# Redesigning a nanobody against a SUI1 homolog

The target was the protein translation factor SUI1 homolog, a relative of the initiation factor eIF1. The site lay across three helical stretches, an acidic loop and the chain's N-terminal end, mixing hydrophobic side chains with charged ones.

Target sequence: MPRIVNPLDEMLFKEVLKEQQRIRVYTERARYGKIKTIIEGIDEKEFDLEEIAKKLKAKLACGGTAKNGRIELQGDHRDRIKKLLAELGFSEDLIEVE

Starting nanobody: QVQLVESGGRLVQTGGSLRLSCAASGDLFNIILRGWFRQAPGKEREFVAAIHVLVLRTYYADSVAGRFTISRDNAKNTVALQMNSLKPEDTAIYYCAARLVDSEGNEWDYWGQGTQVTVSS

Backbone model:
């Protein structure tokens, strides 16, 4: 029972994640044989996809965008994405890398 | 390390408005919550408002709900507290704070130095 009164339990990231669907990470072919990484399944009504994309682009030193309910990153980042999303608070159990 | 710096505290009249700002710098990757607390003389520090960095949710203490609005500008790494319909009981030092993804308990990990808000009758 700390001296600070706050509703932290309601703010816990884990409680928000209870309603989050499975996250899928896969690649698509881009123009001229290039590859992009797609992150799909993060609920854009609950999460700020633009901010998530911004953080990922900075860590991966790549381009990308958030649009149409998904995040697109230039290049193949399948080997790092699960760890980076976990560092942002997403459960690895929710993340399937294909 | 994260540094938080508040600004905007001043003397205002009852019924007035004031906007506080909190700038953050340092390694912000895994900061998930930004918020405001306040401490009036002789009282314990109390929660005022919070906003998620990655989640579209805000929270307010009952005593300020409907009068205060928290917002964020992620491009500038700032969080603001718009305070309307101010009352003398809102007089306090206002602190901004930030919480990491993996923090335990009810503690917030980083705190600013505080900015004084005084509401005169």
């Amino acid at each position: 029972m700390p001296r600070i009164v706050n509703p932290l339990d309601e703010m816990l990231f884990k409680e928000v994640l209870k309603e989050q669907q499975r996250i899928r990470v896969y690649t698509e072919r881009a123009r001229y044989g290039k590859i992009k990484t797609i992150i799909e399944g993060i609920d854009e009504k609950e999460f700020d996809l633009e901010e998530i994309a911004k953080k990922l682009k900075a860590k991966l030193a790549c381009g990308g965008t958030a649009k149409n309910g998904r995040i697109e990153l230039q290049g193949d980042h399948r080997d790092r994405i699960k760890k980076l999303l976990a560092e942002l608070g997403f459960s690895e159990d929710l993340i399937e890398v294909e | 390390q994260v540094q938080l710096v508040e600004s905007g505290g001043r003397l205002v009249q009852t019924g007035g408005s004031l906007r506080l700002s909190c700038a953050a710098s340092g390694d912000l990757f895994n900061i998930i919550l930004r918020g405001w607390f306040r401490q009036a003389p002789g009282k314990e520090r109390e929660f005022v408002a919070a906003i998620h960095v990655l989640v579209l949710r805000t929270y307010y203490a009952d005593s300020v709900a409907g009068r205060f609005t928290i917002s964020r500008d992620n491009a500038k790494n700032t969080v603001a507290l718009q305070m309307n319909s101010l009352k003398p009981e809102d007089t306090a030092i206002y602190y901004c704070a930030a919480r990491l993804v993996d923090s335990e308990g009810n503690e917030w990990d980083y705190w600013g130095q505080g900015t004084q808000v005084t509401v005169s009758s």

Every structure here was modelled, and every effect on binding was computed rather than measured. Residues are numbered sequentially along each chain, not by an antibody scheme. Each round made replacements in the nanobody and compared the result with the parent, the best design up to that point.

Round 1. Val53Leu lengthened a CDR2 side chain that rested against target Glu51. It was predicted to be neutral for binding, and the parent stayed. Leucine only grazed target Asp48 and Glu51, acidic neighbours that probably had little to offer a larger hydrocarbon.

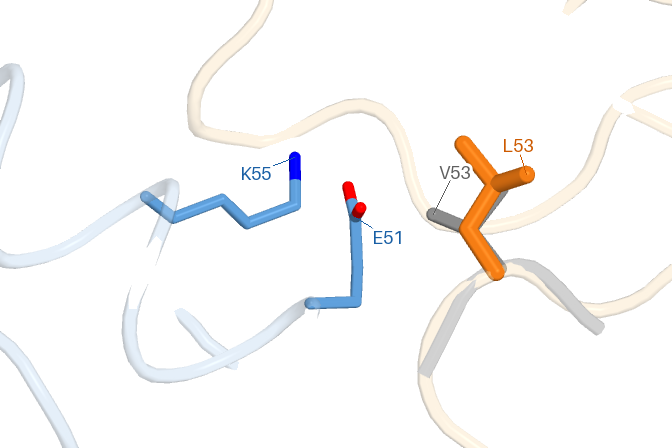
Val53Leu beside target Glu51 and Lys55, with the old side chain in gray, the new one in orange and target residues in blue. These views use one predicted model apiece and draw its polar contacts as dashes; the description keeps to bonds found in a majority of the models.

Round 2. Arg57Lys in CDR2 came with Leu100Ser in CDR3. The arginine had touched target Val16 and formed a salt bridge with Glu46, while the leucine had no lasting contact. The variant was expected to bind about as well as the parent, which was kept. Lysine paired with target Glu15 instead, apparently an even trade, and serine stayed off the target.

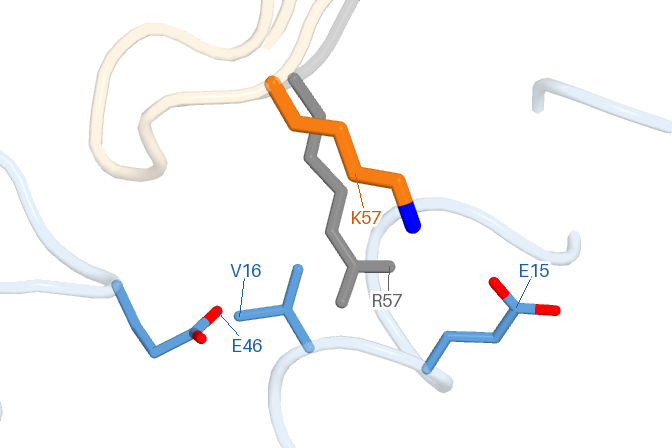
Arg57Lys with target Glu15, Val16 and Glu46.

Round 3. Val55Lys put a positive charge in CDR2, where valine had packed against target Phe13, Val16 and Phe47. The result was a predicted affinity gain, and this became the parent. The pose shifted, and lysine formed salt bridges with target Glu15, Glu19 and Glu46 while still lying against Phe47. It probably suited the spot because its hydrocarbon stem could pack while its charged tip reached the acids.

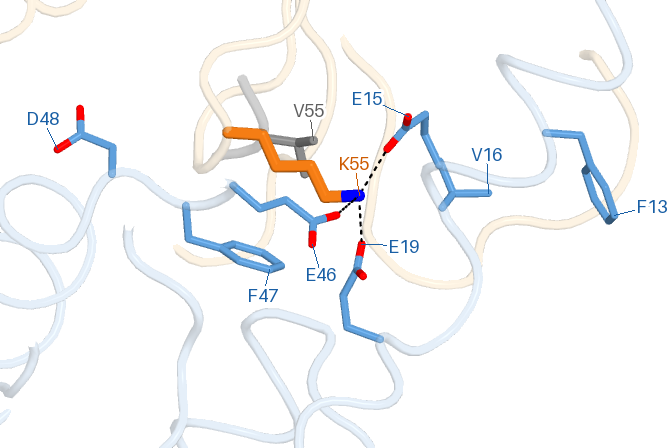
Val55Lys among target Phe13, Glu15, Val16, Glu19, Glu46, Phe47 and Asp48.

Round 4. Phe29Met, Ala50Thr and Asp102Pro altered all three CDRs. Phe29 had hydrogen-bonded through its backbone to target Lys55 and nestled among Lys55, Lys59, Leu84, Glu87 and Leu88. Ala50 had brushed target Leu12, and Asp102 had shared a backbone hydrogen bond with target Val16. The set was modelled as strongly destabilizing for binding and was dropped. In a shifted pose, threonine packed against target Leu12, but methionine retained only Lys55 and Leu88, and proline lost the bond to Val16. Either loss could have contributed.

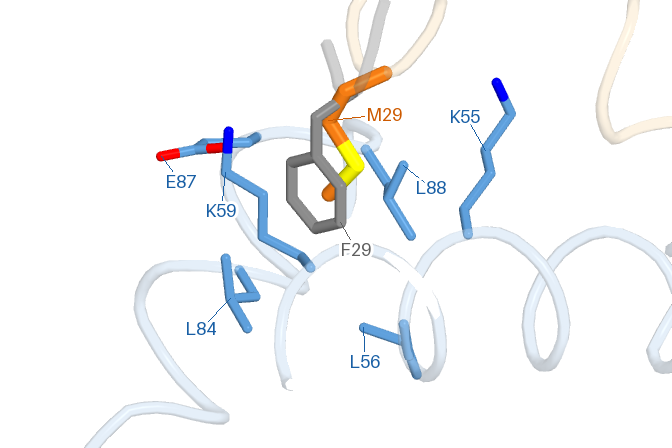
Phe29Met with target Lys55, Leu56, Lys59, Leu84, Glu87 and Leu88.

Round 5. Leu28Phe changed a CDR1 residue whose backbone hydrogen-bonded to target Lys55. Versus the parent, it was predicted to bind about equally well, so it was not adopted. Phenylalanine made only glancing contact with that lysine, suggesting that the ring had nothing to fill.

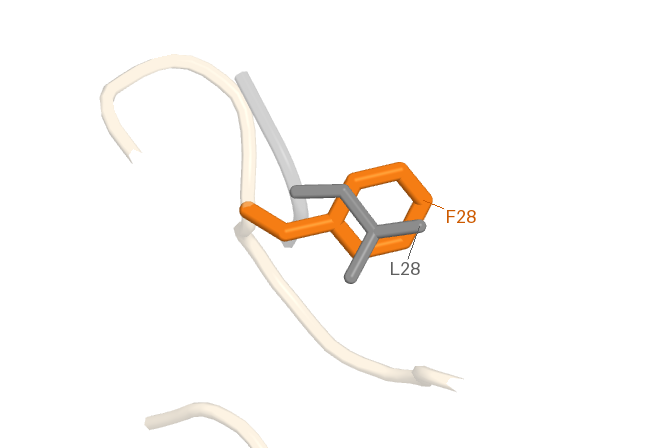
Leu28Phe, with no target residue near enough to be drawn.

Round 6. Leu54Ile and Arg57Asp both fell in CDR2. Leu54 had made a backbone hydrogen bond with target Asp48 and packed against Ile52, Lys55 and Leu88, while Arg57 had paired with target Glu15 and Glu46. Predicted affinity was roughly at parity, leaving the parent in place. The pose moved, with isoleucine keeping the backbone bond and reaching target Phe47 and Phe90. Aspartate found target Arg3, which may explain why the charge reversal was tolerated.

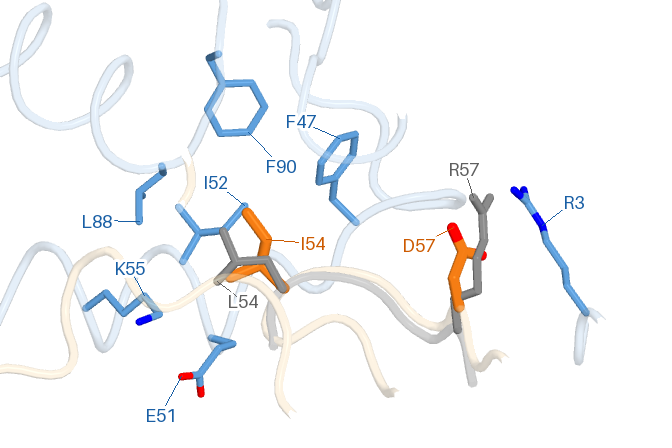
Leu54Ile and Arg57Asp with target Arg3, Phe47, Glu51, Ile52, Lys55, Leu88 and Phe90.

Round 7. His52Tyr in CDR2 was combined with Asn106Phe in CDR3. The histidine had leaned on target Glu15, and the asparagine had skimmed target Ile4, Asp9 and Phe13. The pair was computed to be strongly destabilizing for binding and was discarded. Tyrosine hydrogen-bonded to the backbone of target Glu15, and phenylalanine packed against Arg3, Asp9 and Phe13. However, the nanobody's Lys55 lost its salt bridge to Glu15, and its Leu33 came away from Glu15 and Val16. The larger rings may have displaced more useful contacts than they made.

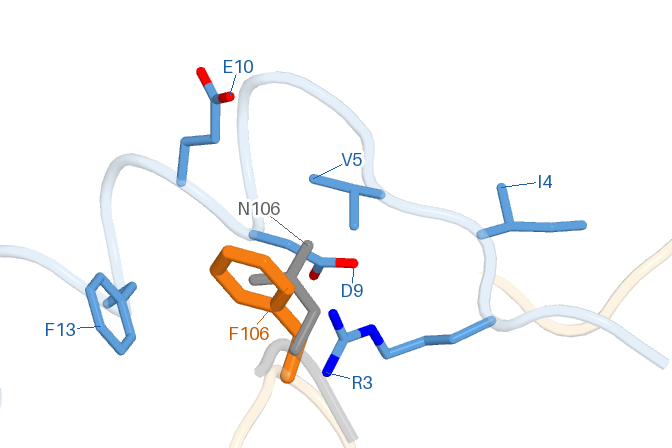
Asn106Phe with target Arg3, Ile4, Val5, Asp9, Glu10 and Phe13.

Round 8. Ile31Val and Val101Gly trimmed side chains in CDR1 and CDR3. Ile31 had no persistent contact, whereas Val101 had packed against target Leu88 and Gly89. The variant was predicted to bind better and became the parent. Both new residues touched the target only lightly, but in CDR1, Phe29 gained target Leu56, Asn30 gained Glu87 and Ile32 gained Leu88. Removing bulk may have let that loop settle, though neither replacement was tested alone.

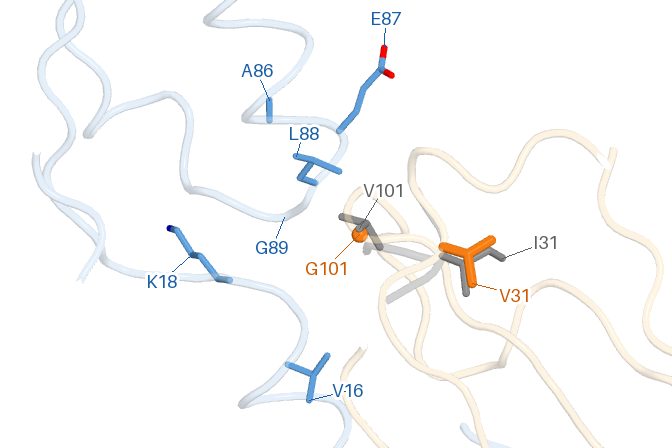
Val101Gly and Ile31Val with target Val16, Lys18, Ala86, Glu87, Leu88 and Gly89.

Round 9. Ala50Val changed a CDR2 residue then out of contact, and Asp102Pro changed one lying against target Glu87. Together they gave a predicted affinity loss and were not kept. Valine reached target Phe13 and proline still met Glu87, while the nanobody's Leu54 slipped off target Glu51. These contacts did not clearly explain the decline.

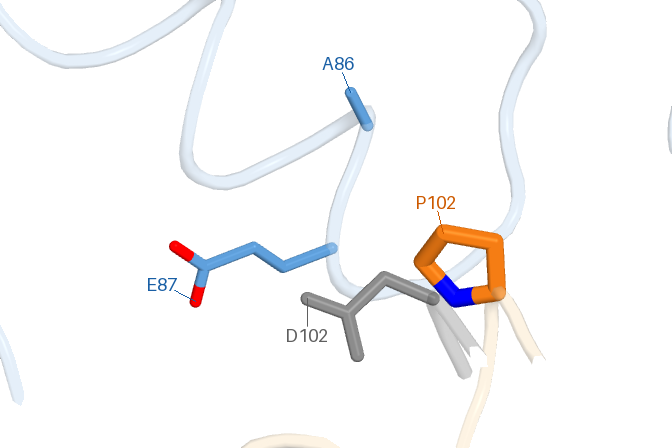
Asp102Pro beside target Ala86 and Glu87.

Round 10. Leu56Pro stiffened CDR2 at a residue that just grazed target Glu46. It was modelled as neutral for binding, and the parent remained. Proline grazed the same glutamate, so this side chain seemed to contribute little.

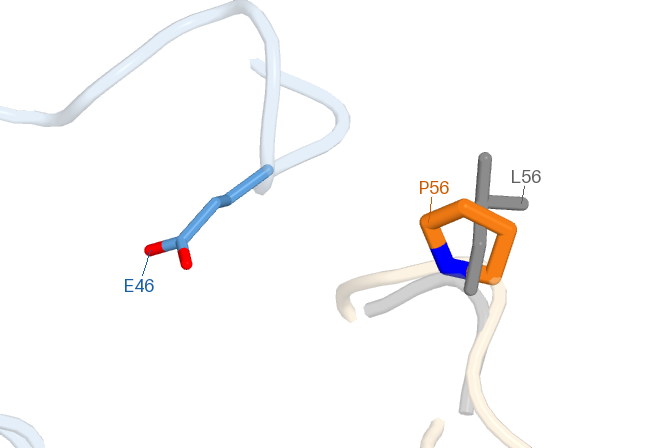
Leu56Pro beside target Glu46.

Round 11. Phe29Ser was joined by Arg99Tyr and Asn106Arg in CDR3. Phe29 had filled its niche between two target helices, Arg99 had packed against target Leu17, and Asn106 had brushed target Pro2 and Phe13. The variant was expected to bind far worse than the parent and was set aside. Serine touched only target Lys59, and tyrosine gave up Leu17, although Arg106 gained a salt bridge with Glu10. Emptying the niche was a plausible cause, but the replacements could not be separated.

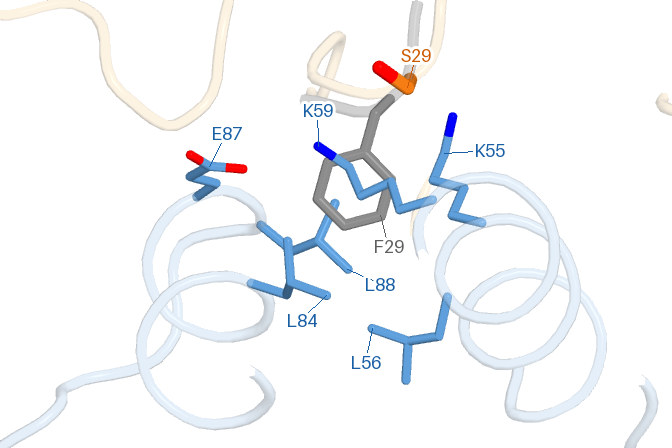
Phe29Ser with target Lys55, Leu56, Lys59, Leu84, Glu87 and Leu88.

Round 12. Asn30Arg in CDR1 came with Leu56Ser and Tyr59Phe in CDR2. The old residues had, respectively, packed against target Glu87, skimmed Glu46 and rested on Leu12. Predicted affinity rose, and all three replacements passed into the new parent. Arginine and serine kept their predecessors' partners, but in a shifted pose Phe59 settled against target Arg3, Val5, Phe13 and Val16. The nanobody's Ile32 and Leu33 also reached target Leu17. A ring without a hydroxyl may have suited this largely hydrophobic patch, though the gain belonged to the set.

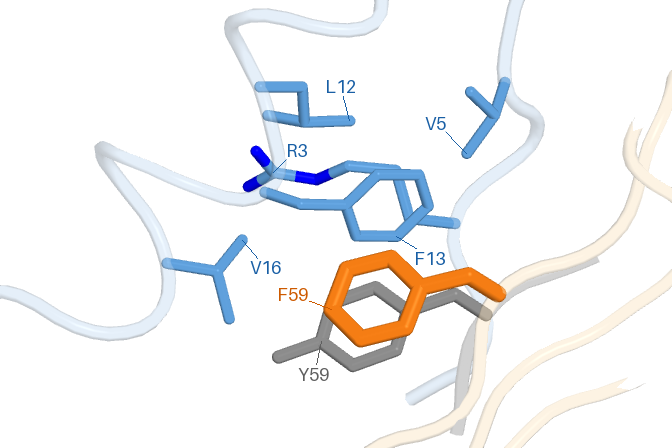
Tyr59Phe with target Arg3, Val5, Leu12, Phe13 and Val16.

Round 13. Ile32Glu, Phe59His and Glu104Gln touched each CDR. Ile32 had packed against target Leu17 and Leu88, Phe59 had occupied the patch around target Val5 and Phe13, and Glu104 had brushed target Lys14. The combination was predicted to be strongly destabilizing for binding and was not retained. The pose changed, leaving Glu32 near the like charge of target Glu19, histidine on Met11 and Leu12, and glutamine out of contact. Making two hydrophobic contact residues polar probably undid their packing.

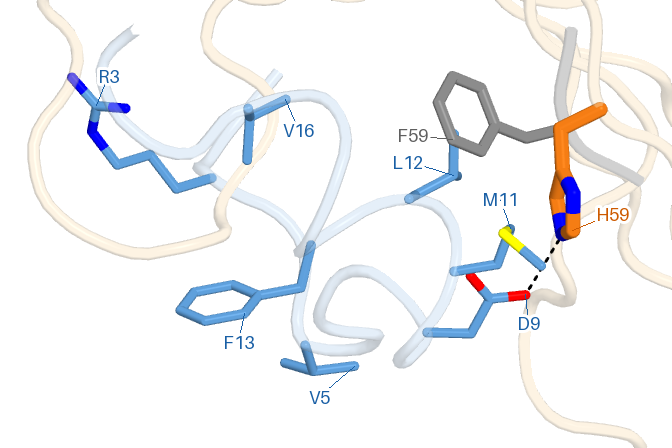
Phe59His with target Arg3, Val5, Asp9, Met11, Leu12, Phe13 and Val16.

Round 14. Phe29Trp enlarged the ring that sat among target Lys55, Leu56, Lys59, Leu84, Glu87 and Leu88. Versus the parent, it was computed to bind far worse, so phenylalanine stayed. Tryptophan kept all those partners and added a hydrogen bond to target Glu87, while the nanobody's Phe59 lost target Phe13. The local contacts did not account for so large a drop, though the niche may have fitted phenylalanine too closely to accept another shape.

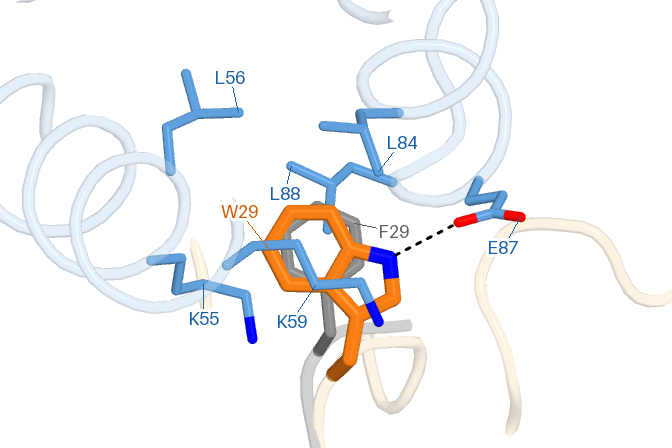
Phe29Trp with target Lys55, Leu56, Lys59, Leu84, Glu87 and Leu88.

Round 15. Asp102Tyr removed a negative charge that lay against the similarly charged target Glu87. This brought a predicted affinity loss, and the aspartate was kept. Tyrosine still packed against that glutamate, and the contacts offered no clear explanation. Since both variants with proline here had also declined, aspartate may have helped shape CDR3.

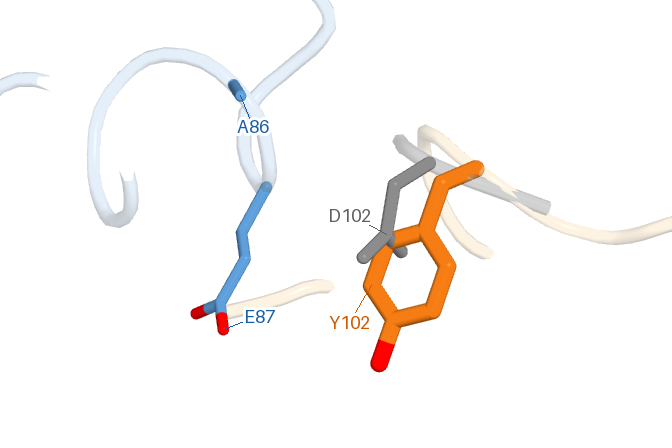
Asp102Tyr beside target Ala86 and Glu87.

Round 16. Leu28Ile and Phe29Leu changed neighbours that both hydrogen-bonded through their backbones to target Lys55, with Phe29 also spanning its two helices. The pair was modelled as strongly destabilizing for binding and was dropped. The backbone bonds survived a shift in pose, but Leu29 touched only target Lys55, Ala58 and Lys59, losing Leu56, Leu84, Glu87 and Leu88. As position 28 had tolerated an earlier change, losing the ring was the likelier cause.

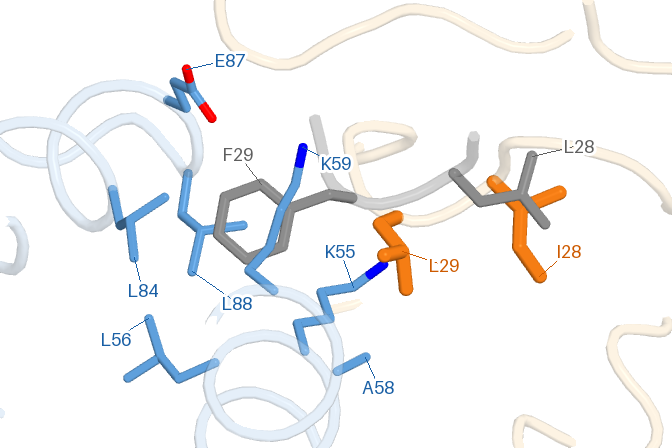
Phe29Leu and Leu28Ile with target Lys55, Leu56, Ala58, Lys59, Leu84, Glu87 and Leu88.

Round 17. Lys55Val, Phe59Tyr and Gly101Val restored three starting residues. The nanobody's Lys55 had paired with target Glu19 and Glu46, Phe59 had covered the patch around target Val5 and Phe13, and Gly101 had lightly touched target Leu17 and Ala86 through Gly89. The variant was predicted to bind far worse, and the parent stood. The pose shifted, the salt bridges at position 55 vanished, and tyrosine moved to target Leu8. Val101 regained target Leu88 as the nanobody's Ile32 lost it, hinting that the two competed for that surface.

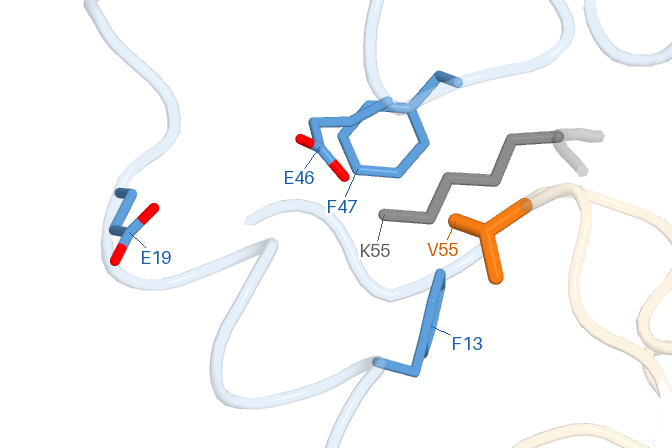
Lys55Val with target Phe13, Glu19, Glu46 and Phe47.

The best design was the one from round 12, carrying Asn30Arg, Ile31Val, Val55Lys, Leu56Ser, Tyr59Phe and Val101Gly. It was predicted to bind far better than the starting nanobody, and its interface was modelled with confidence.

Final nanobody: QVQLVESGGRLVQTGGSLRLSCAASGDLFRVILRGWFRQAPGKEREFVAAIHVLKSRTFYADSVAGRFTISRDNAKNTVALQMNSLKPEDTAIYYCAARLGDSEGNEWDYWGQGTQVTVSS

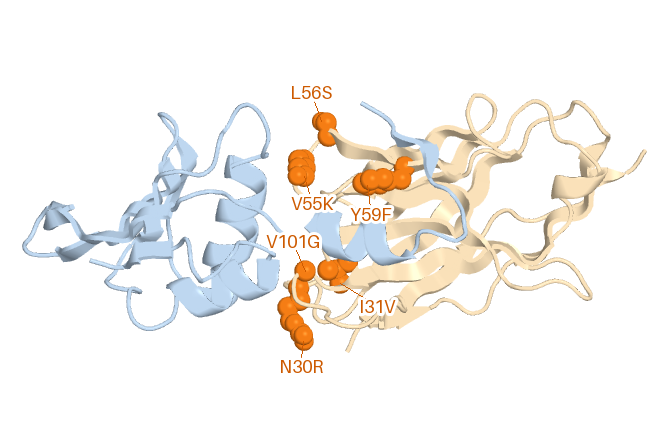
The final complex, with the target in pale blue, the nanobody in pale orange and side chains that differ from the start as orange spheres.

For this target, the predictions favored phenylalanine at nanobody position 29, between the helices bearing target Lys55 and Leu88. They also favored lysine at position 55, facing target Glu19 and Glu46, the only gain traced to a single replacement. With less certainty, since these changed in groups, they favored hydrophobic Ile32 and Phe59 against the surface around target Val5, Phe13, Val16 and Leu17, and a minimal side chain at 101. The nanobody's Leu33 shared that surface, and backbone hydrogen bonds tied its Leu54 to target Asp48 and its Thr58 and Tyr60 to the target's N-terminal strand. Positions 28, 53, 56 and 57 appeared tolerant.

The predictions argued against replacing Phe29 with anything tried, larger or smaller, and against making positions 32 and 59 polar or adding large rings at 52 and 106 together. They also favored leaving Asp102 alone, despite its acidic neighbour on the target.